Editing an antibody Fv against the toxin RelE

The binder covered a mostly helical surface near the N-terminus of RelE, an addiction module toxin from an unclassified Acidobacteriota, and reached a loop further along the chain. All structures and effects described here came from prediction rather than measurement, so real binding may differ.

Target sequence: MIIITEERLIEYTKQHPDAASSLLRWGALVRAAKWRNVADTRRTFSHADPVGQCTIFNIKGNDYRLITGIDYGLQTVSLKHFLTHSEYNRGGWKKNC

Starting Fv: VH: EVQLVESGGGLVQPGGSLRLSCAASGFTDNSLFVHWVRQAPGKGLEWVASIFPGFGVTYYADSVKGRFTISADTSKNTAYLQMNSLRAEDTAVYYCARERLSDDEDNFEIAYWGQGTLVTVSS VL: DIQMTQSPSSLSASVGDRVTITCRASQSIENELAWYQQKPGKAPKLLIYSASSLQSGVPSRFSGSRSGTDFTLTISSLQPEDFATYYCQQRYIATRTFGQGTKVEIK

The predicted pose of the binder on its target:
Amino acid sequence: MIIITEERLIEYTKQHPDAASSLLRWGALVRAAKWRNVADTRRTFSHADPVGQCTIFNIKGNDYRLITGIDYGLQTVSLKHFLTHSEYNRGGWKKNC
Amino acid sequence: EVQLVESGGGLVQPGGSLRLSCAASGFTDNSLFVHWVRQAPGKGLEWVASIFPGFGVTYYADSVKGRFTISADTSKNTAYLQMNSLRAEDTAVYYCARERLSDDEDNFEIAYWGQGTLVTVSS
Amino acid sequence: DIQMTQSPSSLSASVGDRVTITCRASQSIENELAWYQQKPGKAPKLLIYSASSLQSGVPSRFSGSRSGTDFTLTISSLQPEDFATYYCQQRYIATRTFGQGTKVEIK
């Protein structure tokens, strides 16, 4: 997959230094993957959660949620939000999905 | 068999420069973190620098920031440490270390180590 | 940076003794701590990751535990091959830090 918002990944590692290793590893696995559908995505990340037009990933266990858009046809992944557990539970991110 | 081999150590005067290399073999994925860790004679381990070659992201210990530059060439499975403005306190055995490839997204550990290369900074 | 304070600096023990080494983090690091063994003239070897998980091939006499920011490596029955220096290392942030080490000498 191609991460079309790679600069956001780097910015998230700066904003949350404790998540940096998890985020970079997530990015490496995404680049190596060729997902055709959500079932393939869940084969790489078993807890990936499709919600509307978004796909949510757990980063650093349950501490963070990475909100993404995936285009399976174009083989692209865009990063929309990187949220703490409490920010995620407030639900504001859903408006963009 | 996975293997890490450091090279480029030697004797250098204060203010001089050296470039260390860490050649990896037997690894299937060379995009994960590579670390440089040093050990001064009779002293403990000190982390120096890390690179995530997949994204080119680098981290440095405060003691070397601005003087040392870590880099990687994924096509050669080799990491480098460029050491400039060397000081006597930089004298150490320098280890290259690499994280274990794991299926667990949250399970990173430094599991592979080279033999070390000695850097001596002396007048 | 996150400081790791390790104690004791050295200890002497007999074969069969229970040995305990402590490491304290300067802030919360959750379970993001590893323990390494280093023998003279050798590179370090990973023993414990994620505070309490035993690395493959490491004998079960080694165990790790956490209480808040205090971490403990325990050797339940010291063997002659356990004569080494032990280091903790935090992995909570990418700027890694090691404890100063604990030398275990066989009496």

Numbering runs sequentially along each chain, not by an antibody scheme. Binder residues carry VH or VL, and residues without a prefix are the target's. Each design was made from, and compared with, the best one so far, called the reference.

1. With VL I93V in CDR-L3, predicted binding strength seemed level with the reference, at this point the starting Fv. Isoleucine and valine both rested against P17, so the extra carbon apparently added little. The edit was not kept.

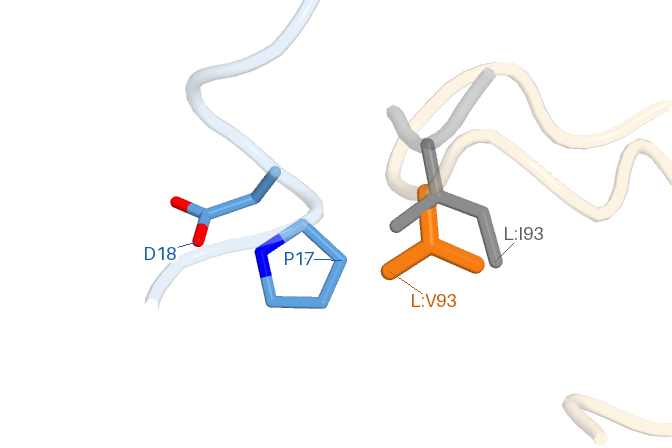
VL I93V beside target P17 and D18, with the old side chain gray, the new one orange and target residues blue. Throughout, dashed lines are the polar contacts of just the one model drawn; the text follows the consensus of the predictions, so the two can differ.

2. With VH S102G and VH E105P in CDR-H3 and VL E30S in CDR-L1, the modelled association was about as strong as before. VH 102 lost its backbone hydrogen bond to R25, and the proline only grazed R25 and L29. VL S30 gave up a salt bridge to K60 but also removed a negative charge near D18 and D63, which may have balanced out. The reference stayed.

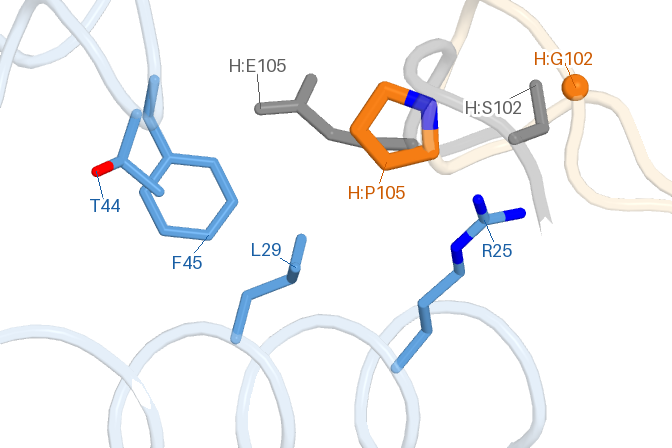
VH E105P and VH S102G with target R25, L29, T44 and F45.

3. Under VH F108R in CDR-H3, the predicted interaction was essentially unaffected. Phenylalanine had packed against S21 and R25, while arginine kept only S21. The VH S102 hydrogen bond and a VH F55 contact with I3 disappeared, but VH S31 and VH L101 engaged R25, perhaps compensating. The edit was dropped.

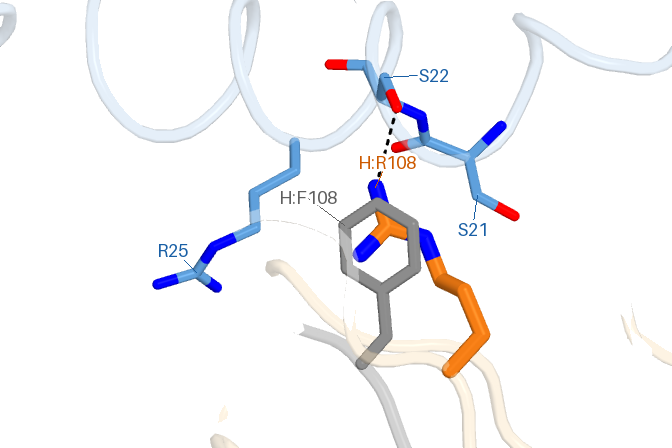
VH F108R with target S21, S22 and R25.

4. The design with VH F52V and VH F55Y in CDR-H2 and VL Y92L in CDR-L3 showed far poorer predicted binding, and could not be placed reliably on the target. VH F52 had covered L24 and A28, VH F55 had nestled among I3, E6, L9, L24, G27 and R31, and VL Y92 had met D18 and K60. With all three aromatics changed together, no single edit could be blamed.

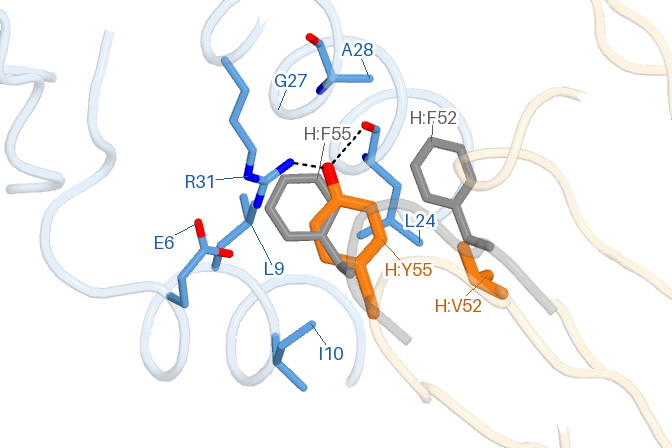
VH F55Y and VH F52V with target E6, L9, L24, A28 and R31.

5. Computed binding strength for VH F108L seemed on a par with the reference, which was retained. Leucine left R25 and only brushed S21, and the same two neighbouring contacts vanished as in design 3, while VH D29 formed a salt bridge with R25. An aromatic ring seemed dispensable at VH 108.

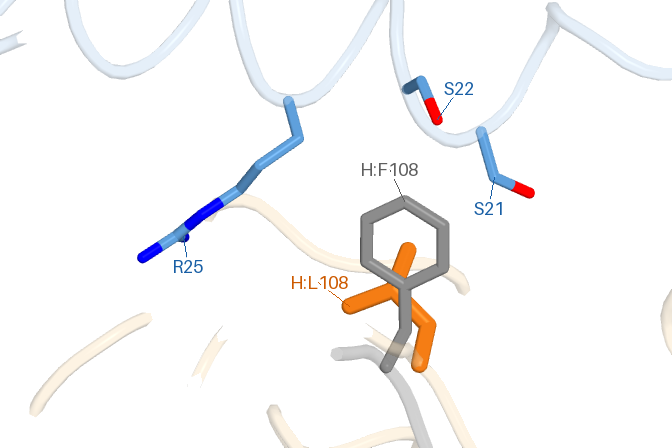
VH F108L with target S21, S22 and R25.

6. With VH F55L, VH S102G and VH F108R, the predicted association was much weaker, and no dependable binding pose emerged. The last two edits had been tolerated in designs 2 and 3, so suspicion fell on VH F55L, as leucine lacks the broad, flat face that lay between L9 and L24. The combination itself could also have been responsible.

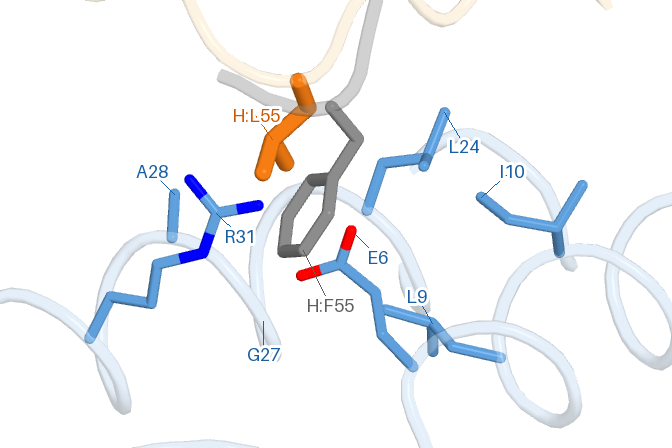
VH F55L overlaid on the reference pose, with target E6, L9, L24 and R31.

7. Under VH F52L, VH F55W and VH S102T, the modelled interaction was strongly disfavoured. The complex was too uncertain for new contacts to be read. Leucine may have underfilled the space over L24 and A28, or tryptophan may have crowded the neighbouring site, but neither effect could be separated from the threonine edit.

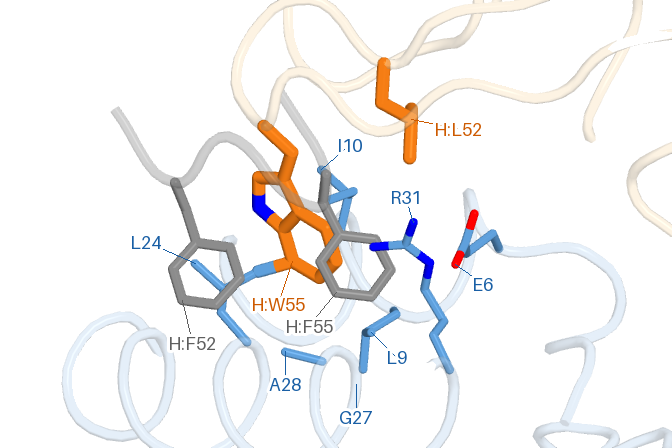
VH F55W and VH F52L with target E6, L9, L24, A28 and R31.

8. The CDR-H3 design with VH D106A, VH N107Q and VH F108W showed poorer predicted binding and was discarded. Tryptophan held R25 but lost S21, alanine gave up a faint contact with G61, and VH 107 had no lasting contact either way. The VH S102 hydrogen bond also went, but designs 2, 3 and 5 had tolerated that, so the cause remained unclear.

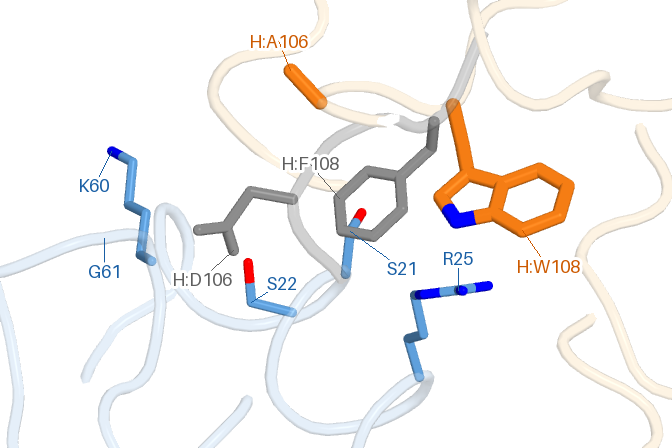
VH F108W and VH D106A with target S21, S22, R25, K60 and G61.

9. Predicted binding strength for VH F52L alone seemed far lower than for the reference, with no trustworthy pose. Leucine is hydrophobic too, so the patch at L24 and A28 probably needed the size and shape of the phenyl ring. This edit could by itself have accounted for design 7.

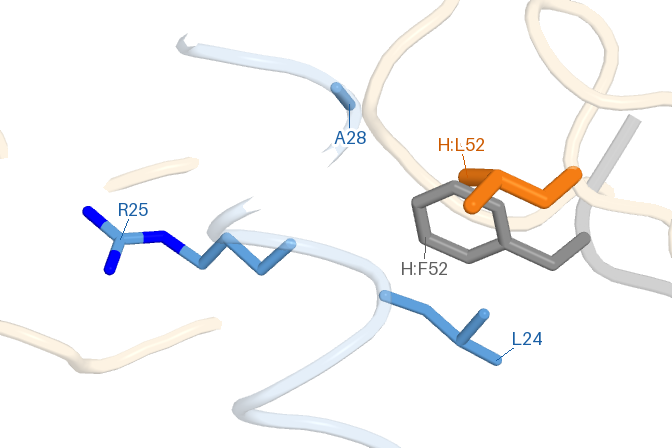
VH F52L with target L24, R25 and A28.

10. With VH L101I in CDR-H3, the modelled association was stronger, and this became the reference. Leucine had made no lasting contact, whereas isoleucine packed against R25, and VH S31 gained a hydrogen bond to that arginine. The VH S102 bond and the VH F55 contact with I3 were lost. Branching nearer the backbone may have suited the arginine's nonpolar stem, although similar contacts brought no gain in design 3.

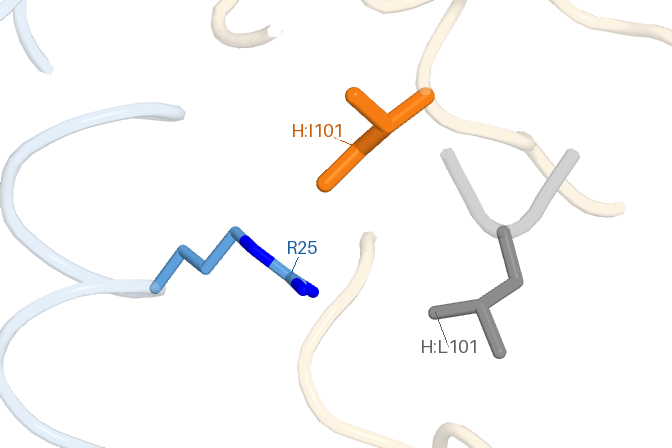
VH L101I with target R25.

11. Under VH G54V in CDR-H2, the predicted interaction was favoured, and the edit was carried forward. Valine kept glycine's backbone hydrogen bond to R31 and added packing on A28, plausibly filling a gap above that small side chain. VH L32 also settled against R25, which VH S31 now bonded through its backbone.

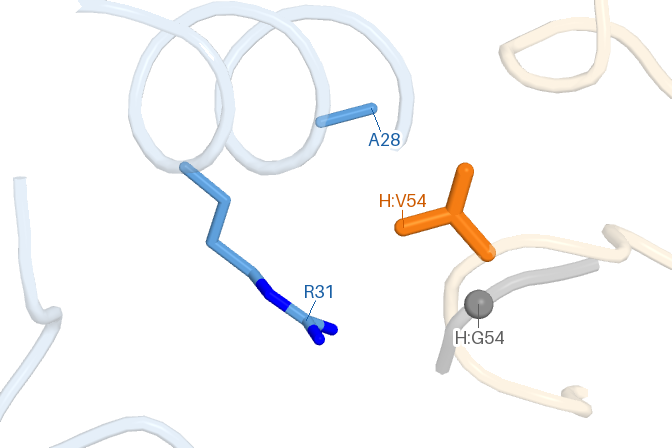
VH G54V with target A28 and R31.

12. The design with VH L32D in CDR-H1, VH V57W in CDR-H2 and VL E30S showed much poorer computed binding and no credible pose. VH L32 had leaned on R25 and VH V57 on L24. Since VL E30S was tolerated in design 2, the new charge at VH 32 or the bulk at VH 57 seemed the likelier cause.

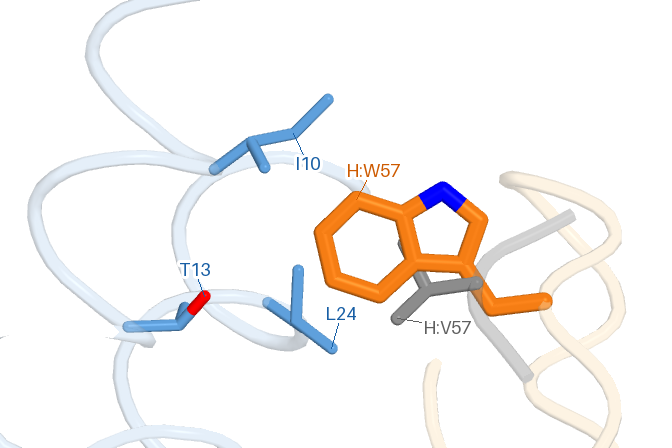
VH V57W with target I10, T13 and L24.

13. For VH S102G alone, predicted binding strength seemed level with the reference. The serine had already let go of R25, and glycine made no lasting contact either, so there was apparently little to lose. The edit was not kept.

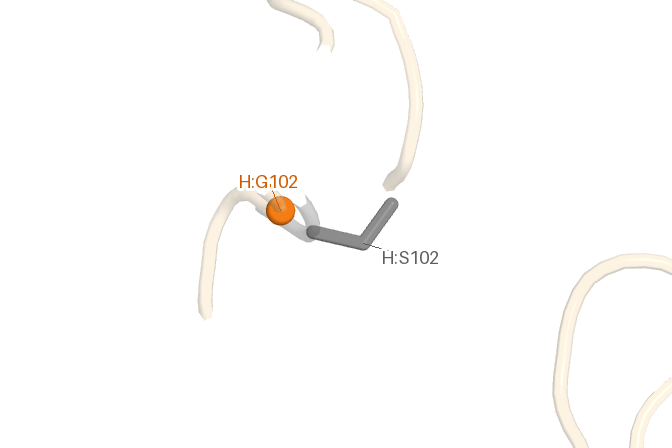
VH S102G, with no target residue near enough to be drawn.

14. With VH P53A in CDR-H2, VH E105G and VH F108H, the expected association was weaker. Histidine kept S21 and R25 but lost S22. VH L32 left R25, and VH D106 lost both its packing on K60 and its hydrogen bond to the G61 backbone. Neither VH 53 nor VH 105 held the target before or after, but removing proline and adding glycine may have loosened the loops. The reference stayed.

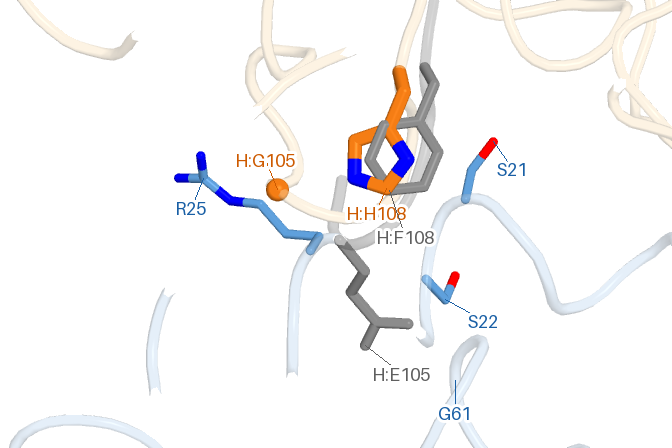
VH F108H and VH E105G with target S21, S22, R25 and G61.

15. Under VH S31A in CDR-H1, VL E30S and VL A94P in CDR-L3, the computed interaction was favoured, and all three edits entered the reference. VH A31 kept the backbone hydrogen bond to R25 and packed against it as VH L32 withdrew. VL P94 lay against P17 and A20, where alanine had only grazed P17. VL S30 again shed both the K60 salt bridge and the nearby like charges. The added nonpolar contact probably helped, but no edit was tested alone.

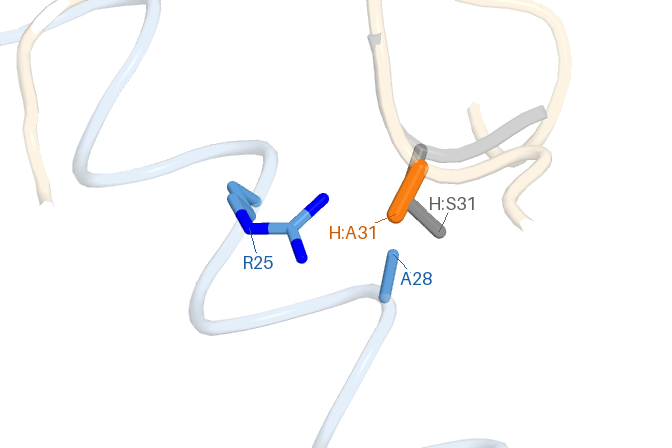
VH S31A with target R25 and A28.

16. The VH F55T design showed poorer predicted binding and was set aside. Phenylalanine had reached E6, L9, L24, G27, A28 and R31, whereas threonine only skimmed L24 and R31, and VH V54 lost its hydrogen bond to R31. The ring apparently both filled this site and steadied its neighbour.

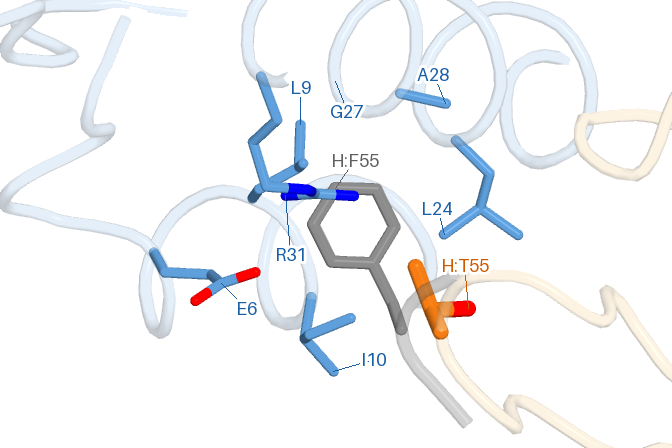
VH F55T with target E6, L9, L24, G27, A28 and R31.

17. Modelled binding strength for VH L32F seemed unchanged, and the reference stood. Phenylalanine packed against R25, which leucine had only brushed. With the arginine already well covered, more contact may have had little to offer.

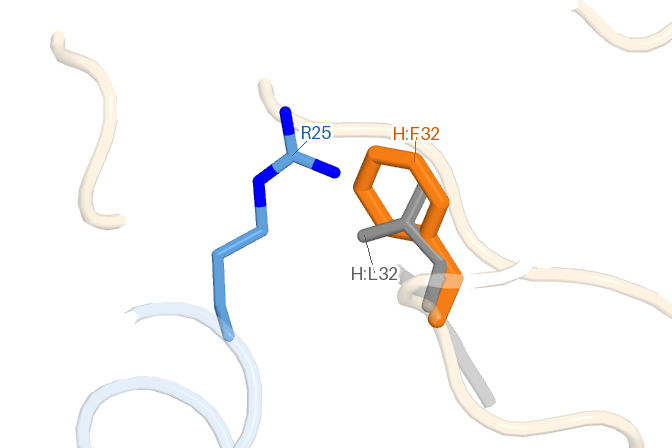
VH L32F with target R25.

Design 15 was the best overall, carrying VH S31A, VH G54V, VH L101I, VL E30S and VL A94P. It had a confidently modelled interface and was predicted to bind far better than the starting Fv.

Final Fv: VH: EVQLVESGGGLVQPGGSLRLSCAASGFTDNALFVHWVRQAPGKGLEWVASIFPVFGVTYYADSVKGRFTISADTSKNTAYLQMNSLRAEDTAVYYCARERISDDEDNFEIAYWGQGTLVTVSS VL: DIQMTQSPSSLSASVGDRVTITCRASQSISNELAWYQQKPGKAPKLLIYSASSLQSGVPSRFSGSRSGTDFTLTISSLQPEDFATYYCQQRYIPTRTFGQGTKVEIK

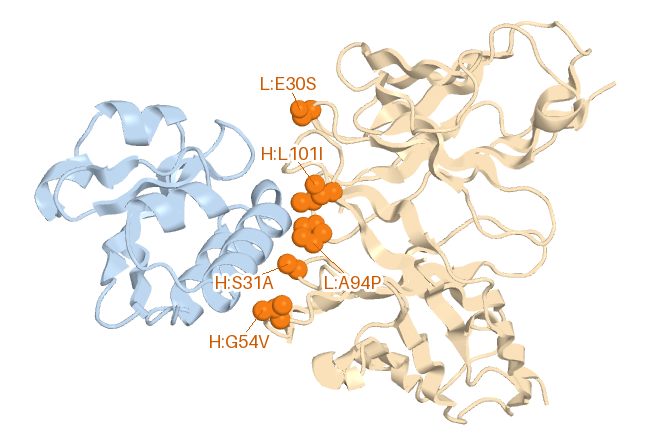
The final complex, with the target pale blue, the binder pale orange and side chains that differ from the start as orange spheres.

Overall, the predictions favoured phenylalanine at VH 52 and VH 55, over the helical face around L24 and A28, flanked by VH F33 and VH V57. They also favoured compact nonpolar side chains nearby: valine at VH 54 against A28 and R31, isoleucine at VH 101 against R25 and, as part of a combined change, alanine at VH 31 and proline at VL 94. Polar contacts completed the interface, with salt bridges from VH D29 to R25 and VL E32 to K60, backbone hydrogen bonds to R25 and R31, and VH D106 bonding to S22 and G61.

VL 93 and VH 102 tolerated smaller residues, and VH 108 accepted leucine or arginine. The main thing to avoid was replacing either CDR-H2 phenylalanine, since every design that did so was predicted to bind worse. Aspartate at VH 32, tryptophan at VH 57 and changes to several CDR-H3 residues at once called for caution, although that evidence came only from combined edits.